Q: The target is a bacterial mobilization protein: MMNFNGGRAVQDRLEKLKQQKARIDRQIALAMAAERKTLKREDDRVKVLVGAAILEQVKRNQFQLDDLLGVMDGFLARDTERAAVLGEGGTGSKALLRLTGREAGQGGGR

The starting minibinder is: SMAEFFVALFRYAEENTSDPEVRRDLRRKREAFRAEARKFEEAGASERTLTVLYLLLLLFFWDSLDDGAEFDPEGFERYLQ

The two are predicted to dock like this:
Amino acid sequence: MMNFNGGRAVQDRLEKLKQQKARIDRQIALAMAAERKTLKREDDRVKVLVGAAILEQVKRNQFQLDDLLGVMDGFLARDTERAAVLGEGGTGSKALLRLTGREAGQGGGR
Amino acid sequence: SMAEFFVALFRYAEENTSDPEVRRDLRRKREAFRAEARKFEEAGASERTLTVLYLLLLLFFWDSLDDGAEFDPEGFERYLQ
């Protein structure tokens, strides 16, 4: 049984409870952030797998690279995204050409 | 047609989304898609080519949902009537 003998004792206990709540609130926030990160990671994996399947169609010449570039040019607005996919000249970034089997070092269609 | 289906999809999402930046991006994507679909149709694109195009559009719509687009599937079914 607790025995409170004035405003200071009550105030000290209230302050400890506030500190405990703050600690719990921080732990909840961290858990929620970790959950959001996990869900985002799962969604990104699905997008990567579907994107990889589309890139494979381009690599196998079942979908034309120029058609992919045209679609991406129409849809990407952000300069960083455009650079990453379309490259400087709009003919495909180095990464896109590698992923679709059109790297210069791969012998070309000769 | 599938092209009209996707145009309706982006339009409905735009109408249901309150964030003006997300709404503007949905409109831009819808207009870009309509232009691209026209190019493929005028070129006589094969059914396989159009299927890949529509898969790309599904990915972009999914990306819009991740960016805060609001979408009610039951409401969309009524919208299509």

A: All structures and binding outcomes here come from computation, not measurement.

Q: The first trial is K39R, in the binder's second helix. How does it affect the predicted favourability of binding?

A: It is essentially unaffected. Arginine keeps lysine's positive charge, and neither version settles convincingly on the target. The starting design remains the running best.

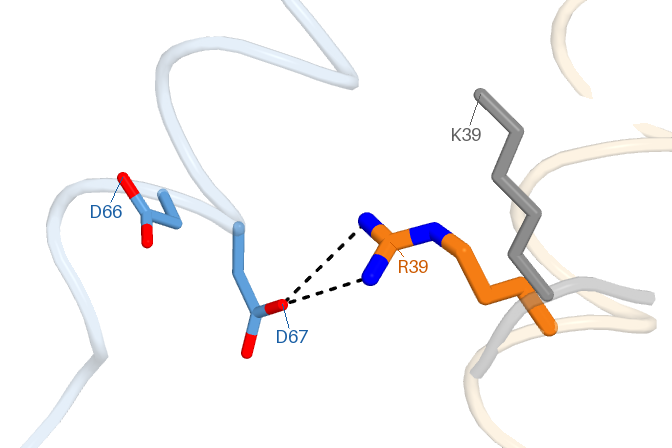
K39R near target D66 and D67, with the old side chain gray, the new one orange and target residues blue. Each close-up shows one of several predicted models, with close polar atoms joined by dashes; some don't hold up in repeat predictions, and the text doesn't count them.

Q: L59N, in the third helix: keep or toss?

A: Toss; predicted binding worsens. A hydrophobic side chain becomes polar, but with no reliable pose before or after, contacts cannot explain the loss.

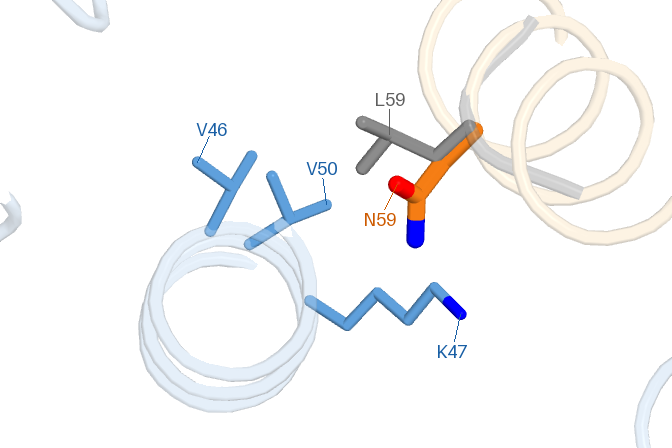
L59N with target V46, K47 and V50.

Q: For D66W, also in the third helix, which way does predicted binding move?

A: Downward. A large aromatic ring replaces a small acidic group. The binder's placement is still uncertain, so the cause is unclear.

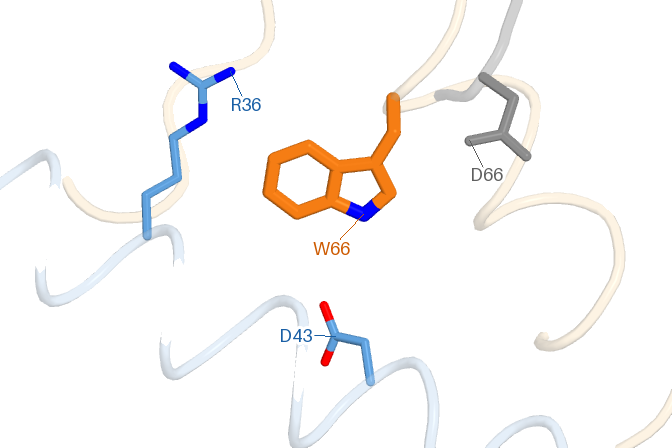
D66W with target R36 and D43.

Q: Is F60A, in the same helix, predicted to be affinity-enhancing, affinity-reducing or neutral?

A: Neutral. With or without the ring, the binder has no dependable position on the target, and the starting design stays.

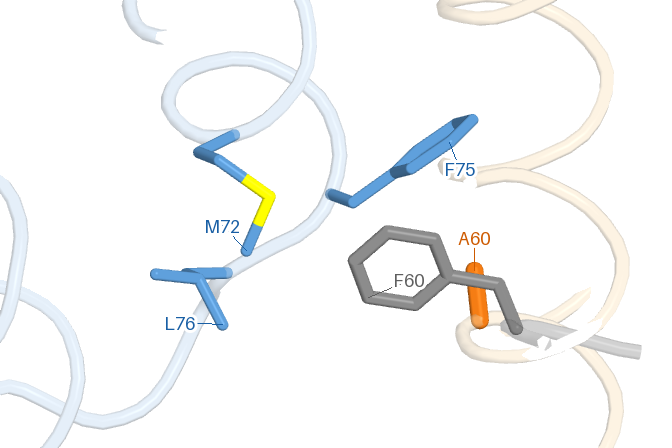
F60A with target M72, F75 and L76.

Q: What happens to binding with L57A, again in the third helix?

A: It is predicted to rise greatly. A credible pose emerges where there was none, although binder A57 only grazes target F75. The gain probably comes from removing bulk that kept the helices from seating against the target. The L57A design becomes the running best.

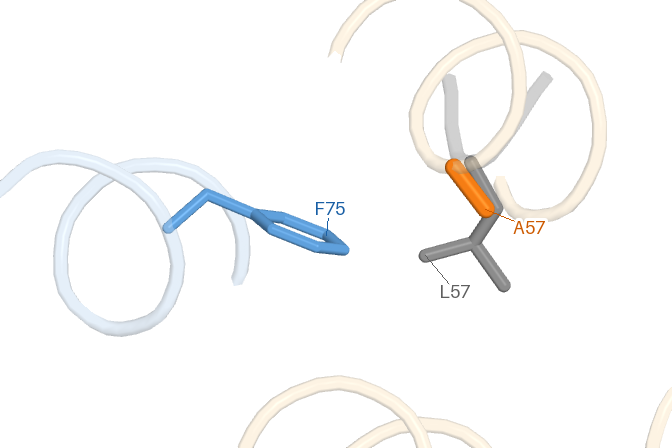
L57A with target F75.

Q: How does adding V52I, in that helix, affect the computed favourability of binding?

A: Hardly at all. The binder's valine rests against target I54 and F63. Isoleucine keeps those contacts and reaches target Q57 too, so the extra carbon seems to fit without helping. It is not carried forward.

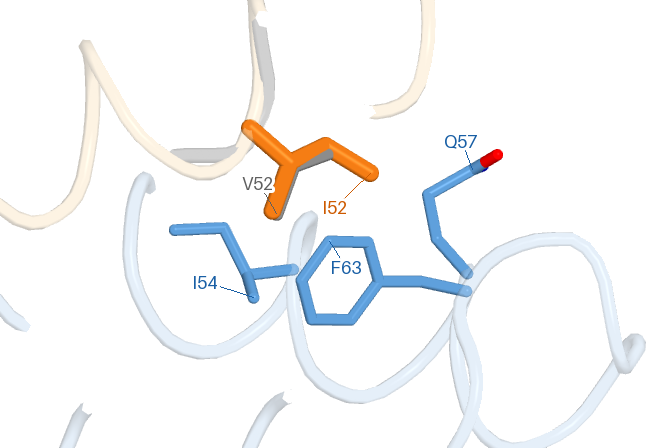
V52I with target I54, Q57 and F63.

Q: Keep or toss V52R?

A: Toss; predicted binding worsens sharply, and the pose is no longer reliable. The patch formed by target I54 and F63 accepts valine or isoleucine, but a long, charged arginine is probably costly to bury there.

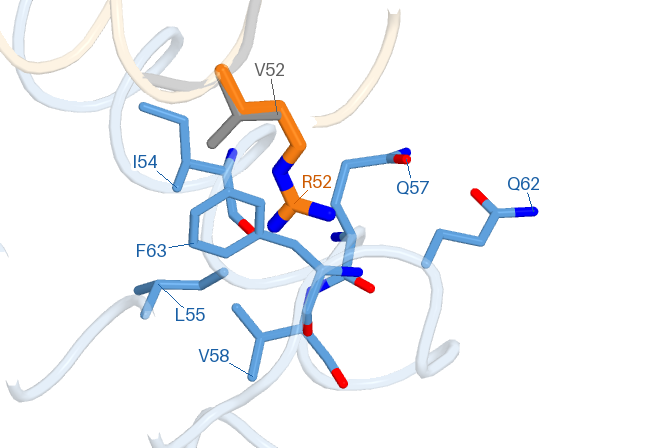
V52R on the earlier pose, with target I54, Q57, F63 and their neighbours.

Q: Which direction does modelled binding take with T49L, a helical turn earlier?

A: Steeply downward. The binder's threonine lies against target F63, whereas the leucine variant has no trustworthy placement. Leucine ordinarily suits an aromatic neighbour, so the trouble may be its greater size or the loss of the hydroxyl.

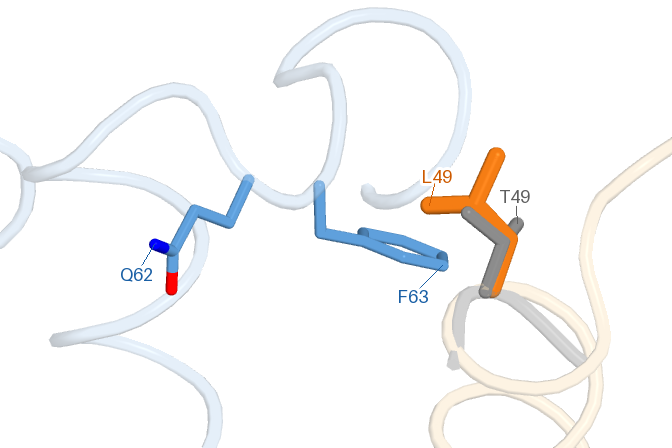
T49L on the earlier pose, with target Q62 and F63.

Q: How would you classify the predicted effect of A32M, in the second helix?

A: Strongly affinity-reducing. Both alanine and methionine contact target G74, and the variant even gains a salt bridge from binder D66 to target K40. The contacts do not explain the drop. Glycine lets a helix approach closely, though, and methionine may be too bulky for that spacing.

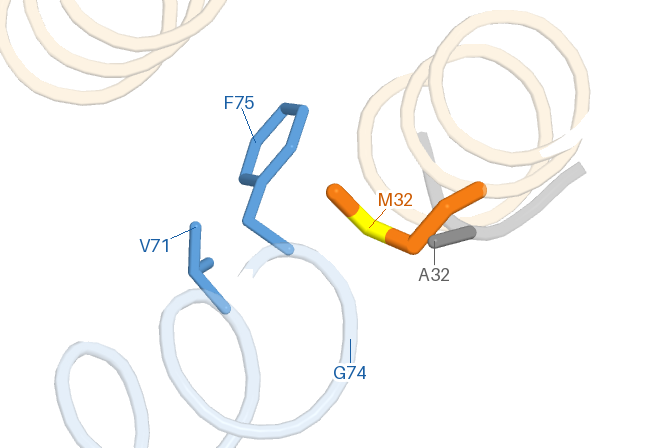
A32M with target V71, G74 and F75.

Q: What happens to binding with K29A, in the same helix?

A: It likely stays put. Alanine touches target F75, as lysine does. Binder D25 gains a salt bridge to target R78, and binder R28 trades its hydrogen bond to the backbone of target F75 for bonds to the backbone of target D73 and L76. The rearrangement brings no net predicted benefit, so K29 stays.

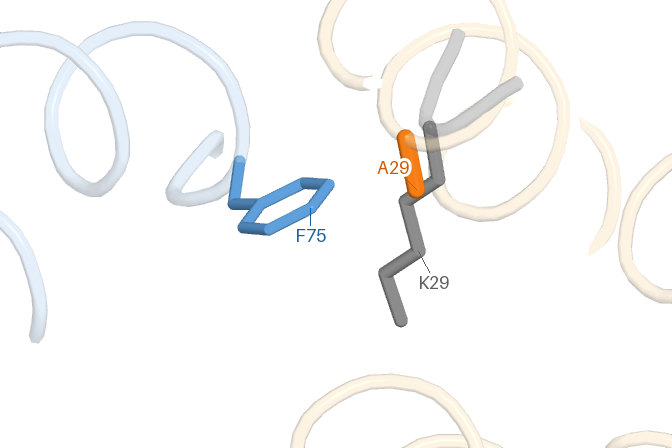
K29A with target F75.

Q: How does L59F, in the third helix, affect the predicted favourability of binding?

A: It falls a long way. Phenylalanine meets target K47 and V50 just as leucine does, but the pose shifts and binder L56 loses contact with target L68. The rigid ring may push the helix out of its seat. With asparagine also faring worse in the starting design, this position seems to prefer a medium-sized aliphatic side chain.

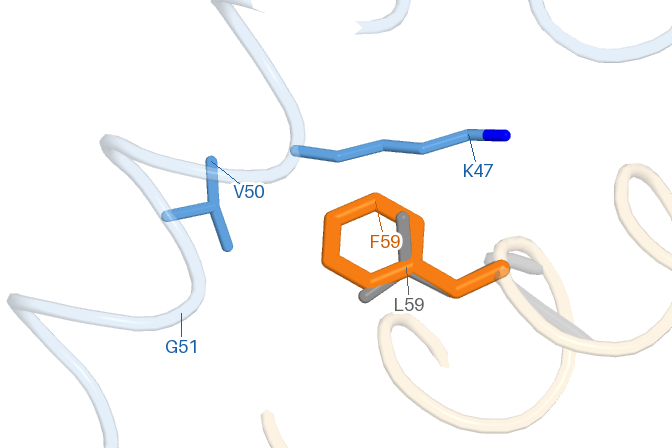
L59F with target K47, V50 and G51.

Q: F60Y, next door: keep or toss?

A: Either; predicted binding is about the same. Both rings lie against target M72, F75 and L76, and the added hydroxyl appears to contribute little. The running best keeps its phenylalanine.

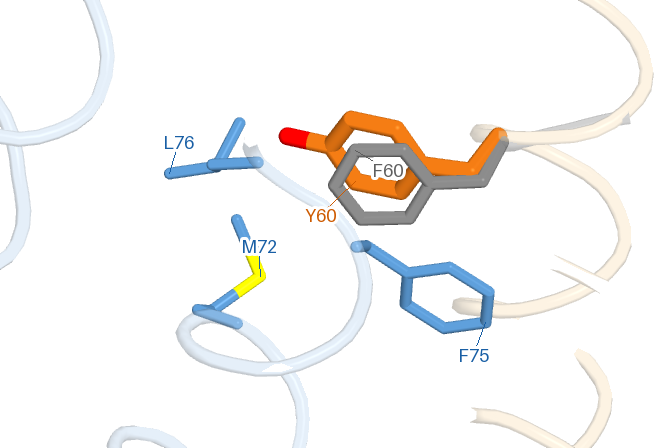
F60Y with target M72, F75 and L76.

Q: For K29M, in the second helix, which way does computed binding go?

A: Far downward. Binder K29 leans on target F75, but with methionine the complex has no convincing arrangement. Since alanine is tolerated, losing the charge cannot be the whole explanation.

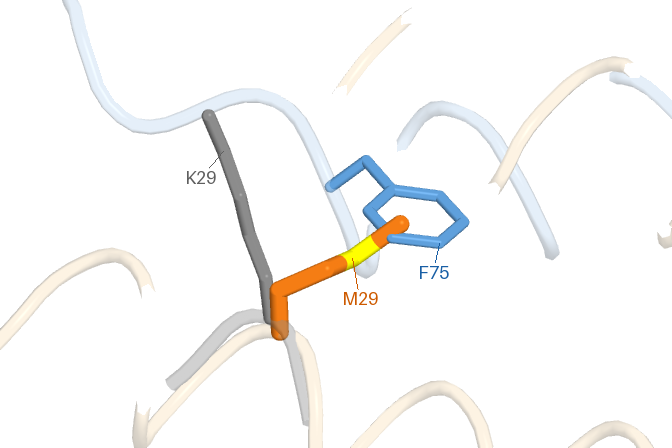
K29M on the earlier pose, with target F75.

Q: Is L53M, in the third helix, expected to enhance affinity, reduce it or be neutral?

A: Neutral. The binder's leucine sits against target V71, while methionine only brushes target V71 and F63. Binder D66 also comes near the like-charged target D43. A flexible hydrophobic substitute seems acceptable here, but it is not adopted.

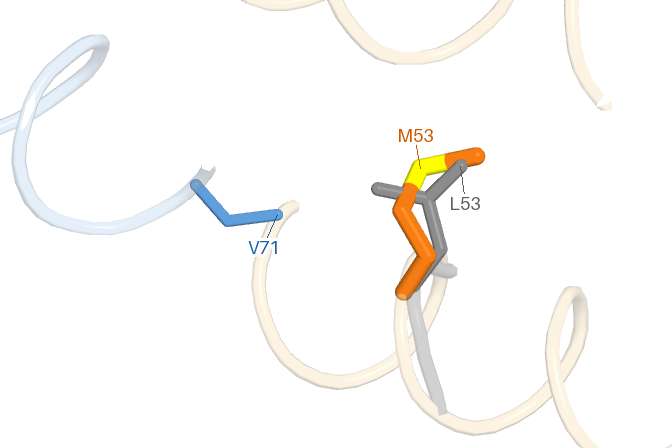
L53M with target V71.

Q: What happens to binding with K29I?

A: It likely drops a great deal. Isoleucine keeps the contact with target F75, and binder A32 now touches that ring too, so lost contacts are not the explanation. With lysine and alanine tolerated but methionine and isoleucine not, larger, fully nonpolar side chains seem ill suited to this spot.

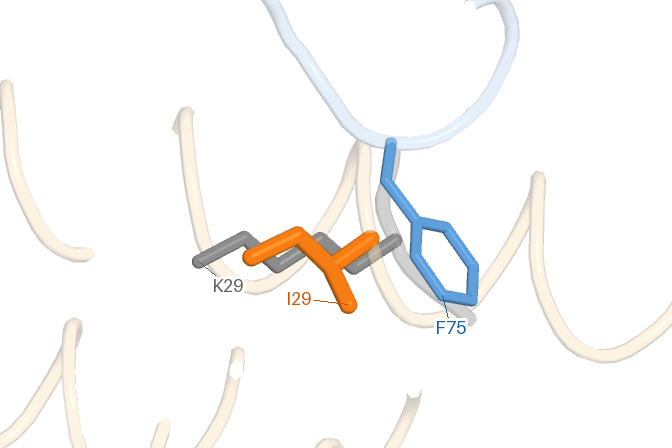
K29I with target F75.

Q: How does F60A affect the predicted favourability of binding when added to L57A?

A: It goes up. Binder F60 contacts target M72, F75 and L76, while alanine retains only F75. The pose shifts, and binder L56 gains contact with target F63, although binder D63 approaches the like-charged target E81. Removing the ring, which tyrosine preserves, may let the helix settle more favourably.

The same mutation is neutral in the starting design, so its benefit appears to depend on L57A. This variant becomes the running best.

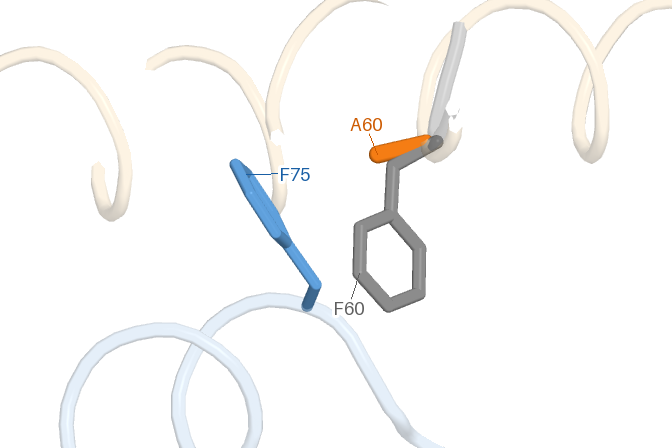
F60A in the L57A design, with target F75.

Q: Which design is best overall?

A: The one carrying L57A and F60A. It has a confidently modelled interface and is predicted to bind far better than the start. Its sequence is: SMAEFFVALFRYAEENTSDPEVRRDLRRKREAFRAEARKFEEAGASERTLTVLYLLALLAFWDSLDDGAEFDPEGFERYLQ

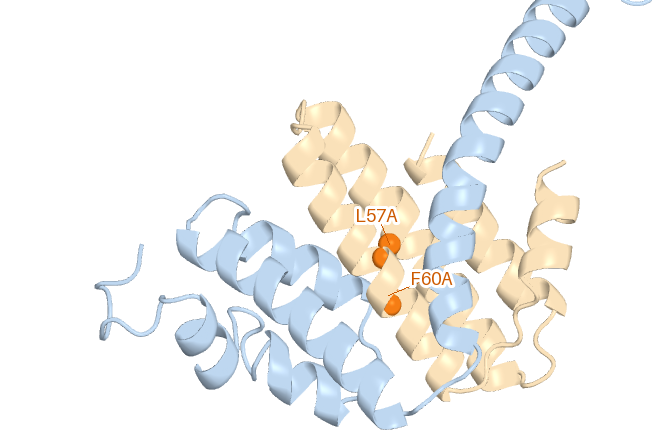
The final complex, with the target pale blue, the binder pale orange and the side chains at L57A and F60A as orange spheres.

Q: What does this target want from a binder?

A: The predictions favor a closely seated pair of helices with a mostly hydrophobic centre. On the third helix, binder V52, L53 and L56 together cover target I54, F63, L68 and V71, with binder T49 also against F63. Binder L59 and W62 cover target V46, K47 and V50. On the second helix, binder F33 meets target F75, and binder F40 meets target F63, D67 and V71.

Polar contacts surround this centre. Binder R28 hydrogen-bonds to the backbone of target G74 and F75, and binder R48 to target Q57 and Q62. Binder D66 forms a salt bridge with target K47, and binder D67 with target R78. Of these polar positions only 66 is varied, so the contributions are largely inferred from the structure.

Near target G74 and F75, the predictions favor small side chains, with alanine at binder positions 32, 57 and 60. Elsewhere on the binder they favor lysine or alanine at 29, threonine at 49, valine or isoleucine at 52, leucine or methionine at 53, and leucine at 59. They argue against arginine at 52, asparagine at 59, tryptophan at 66, and larger hydrophobic replacements at 29, 32, 49 and 59. On this surface, predicted binding gains from trimming bulk rather than adding it.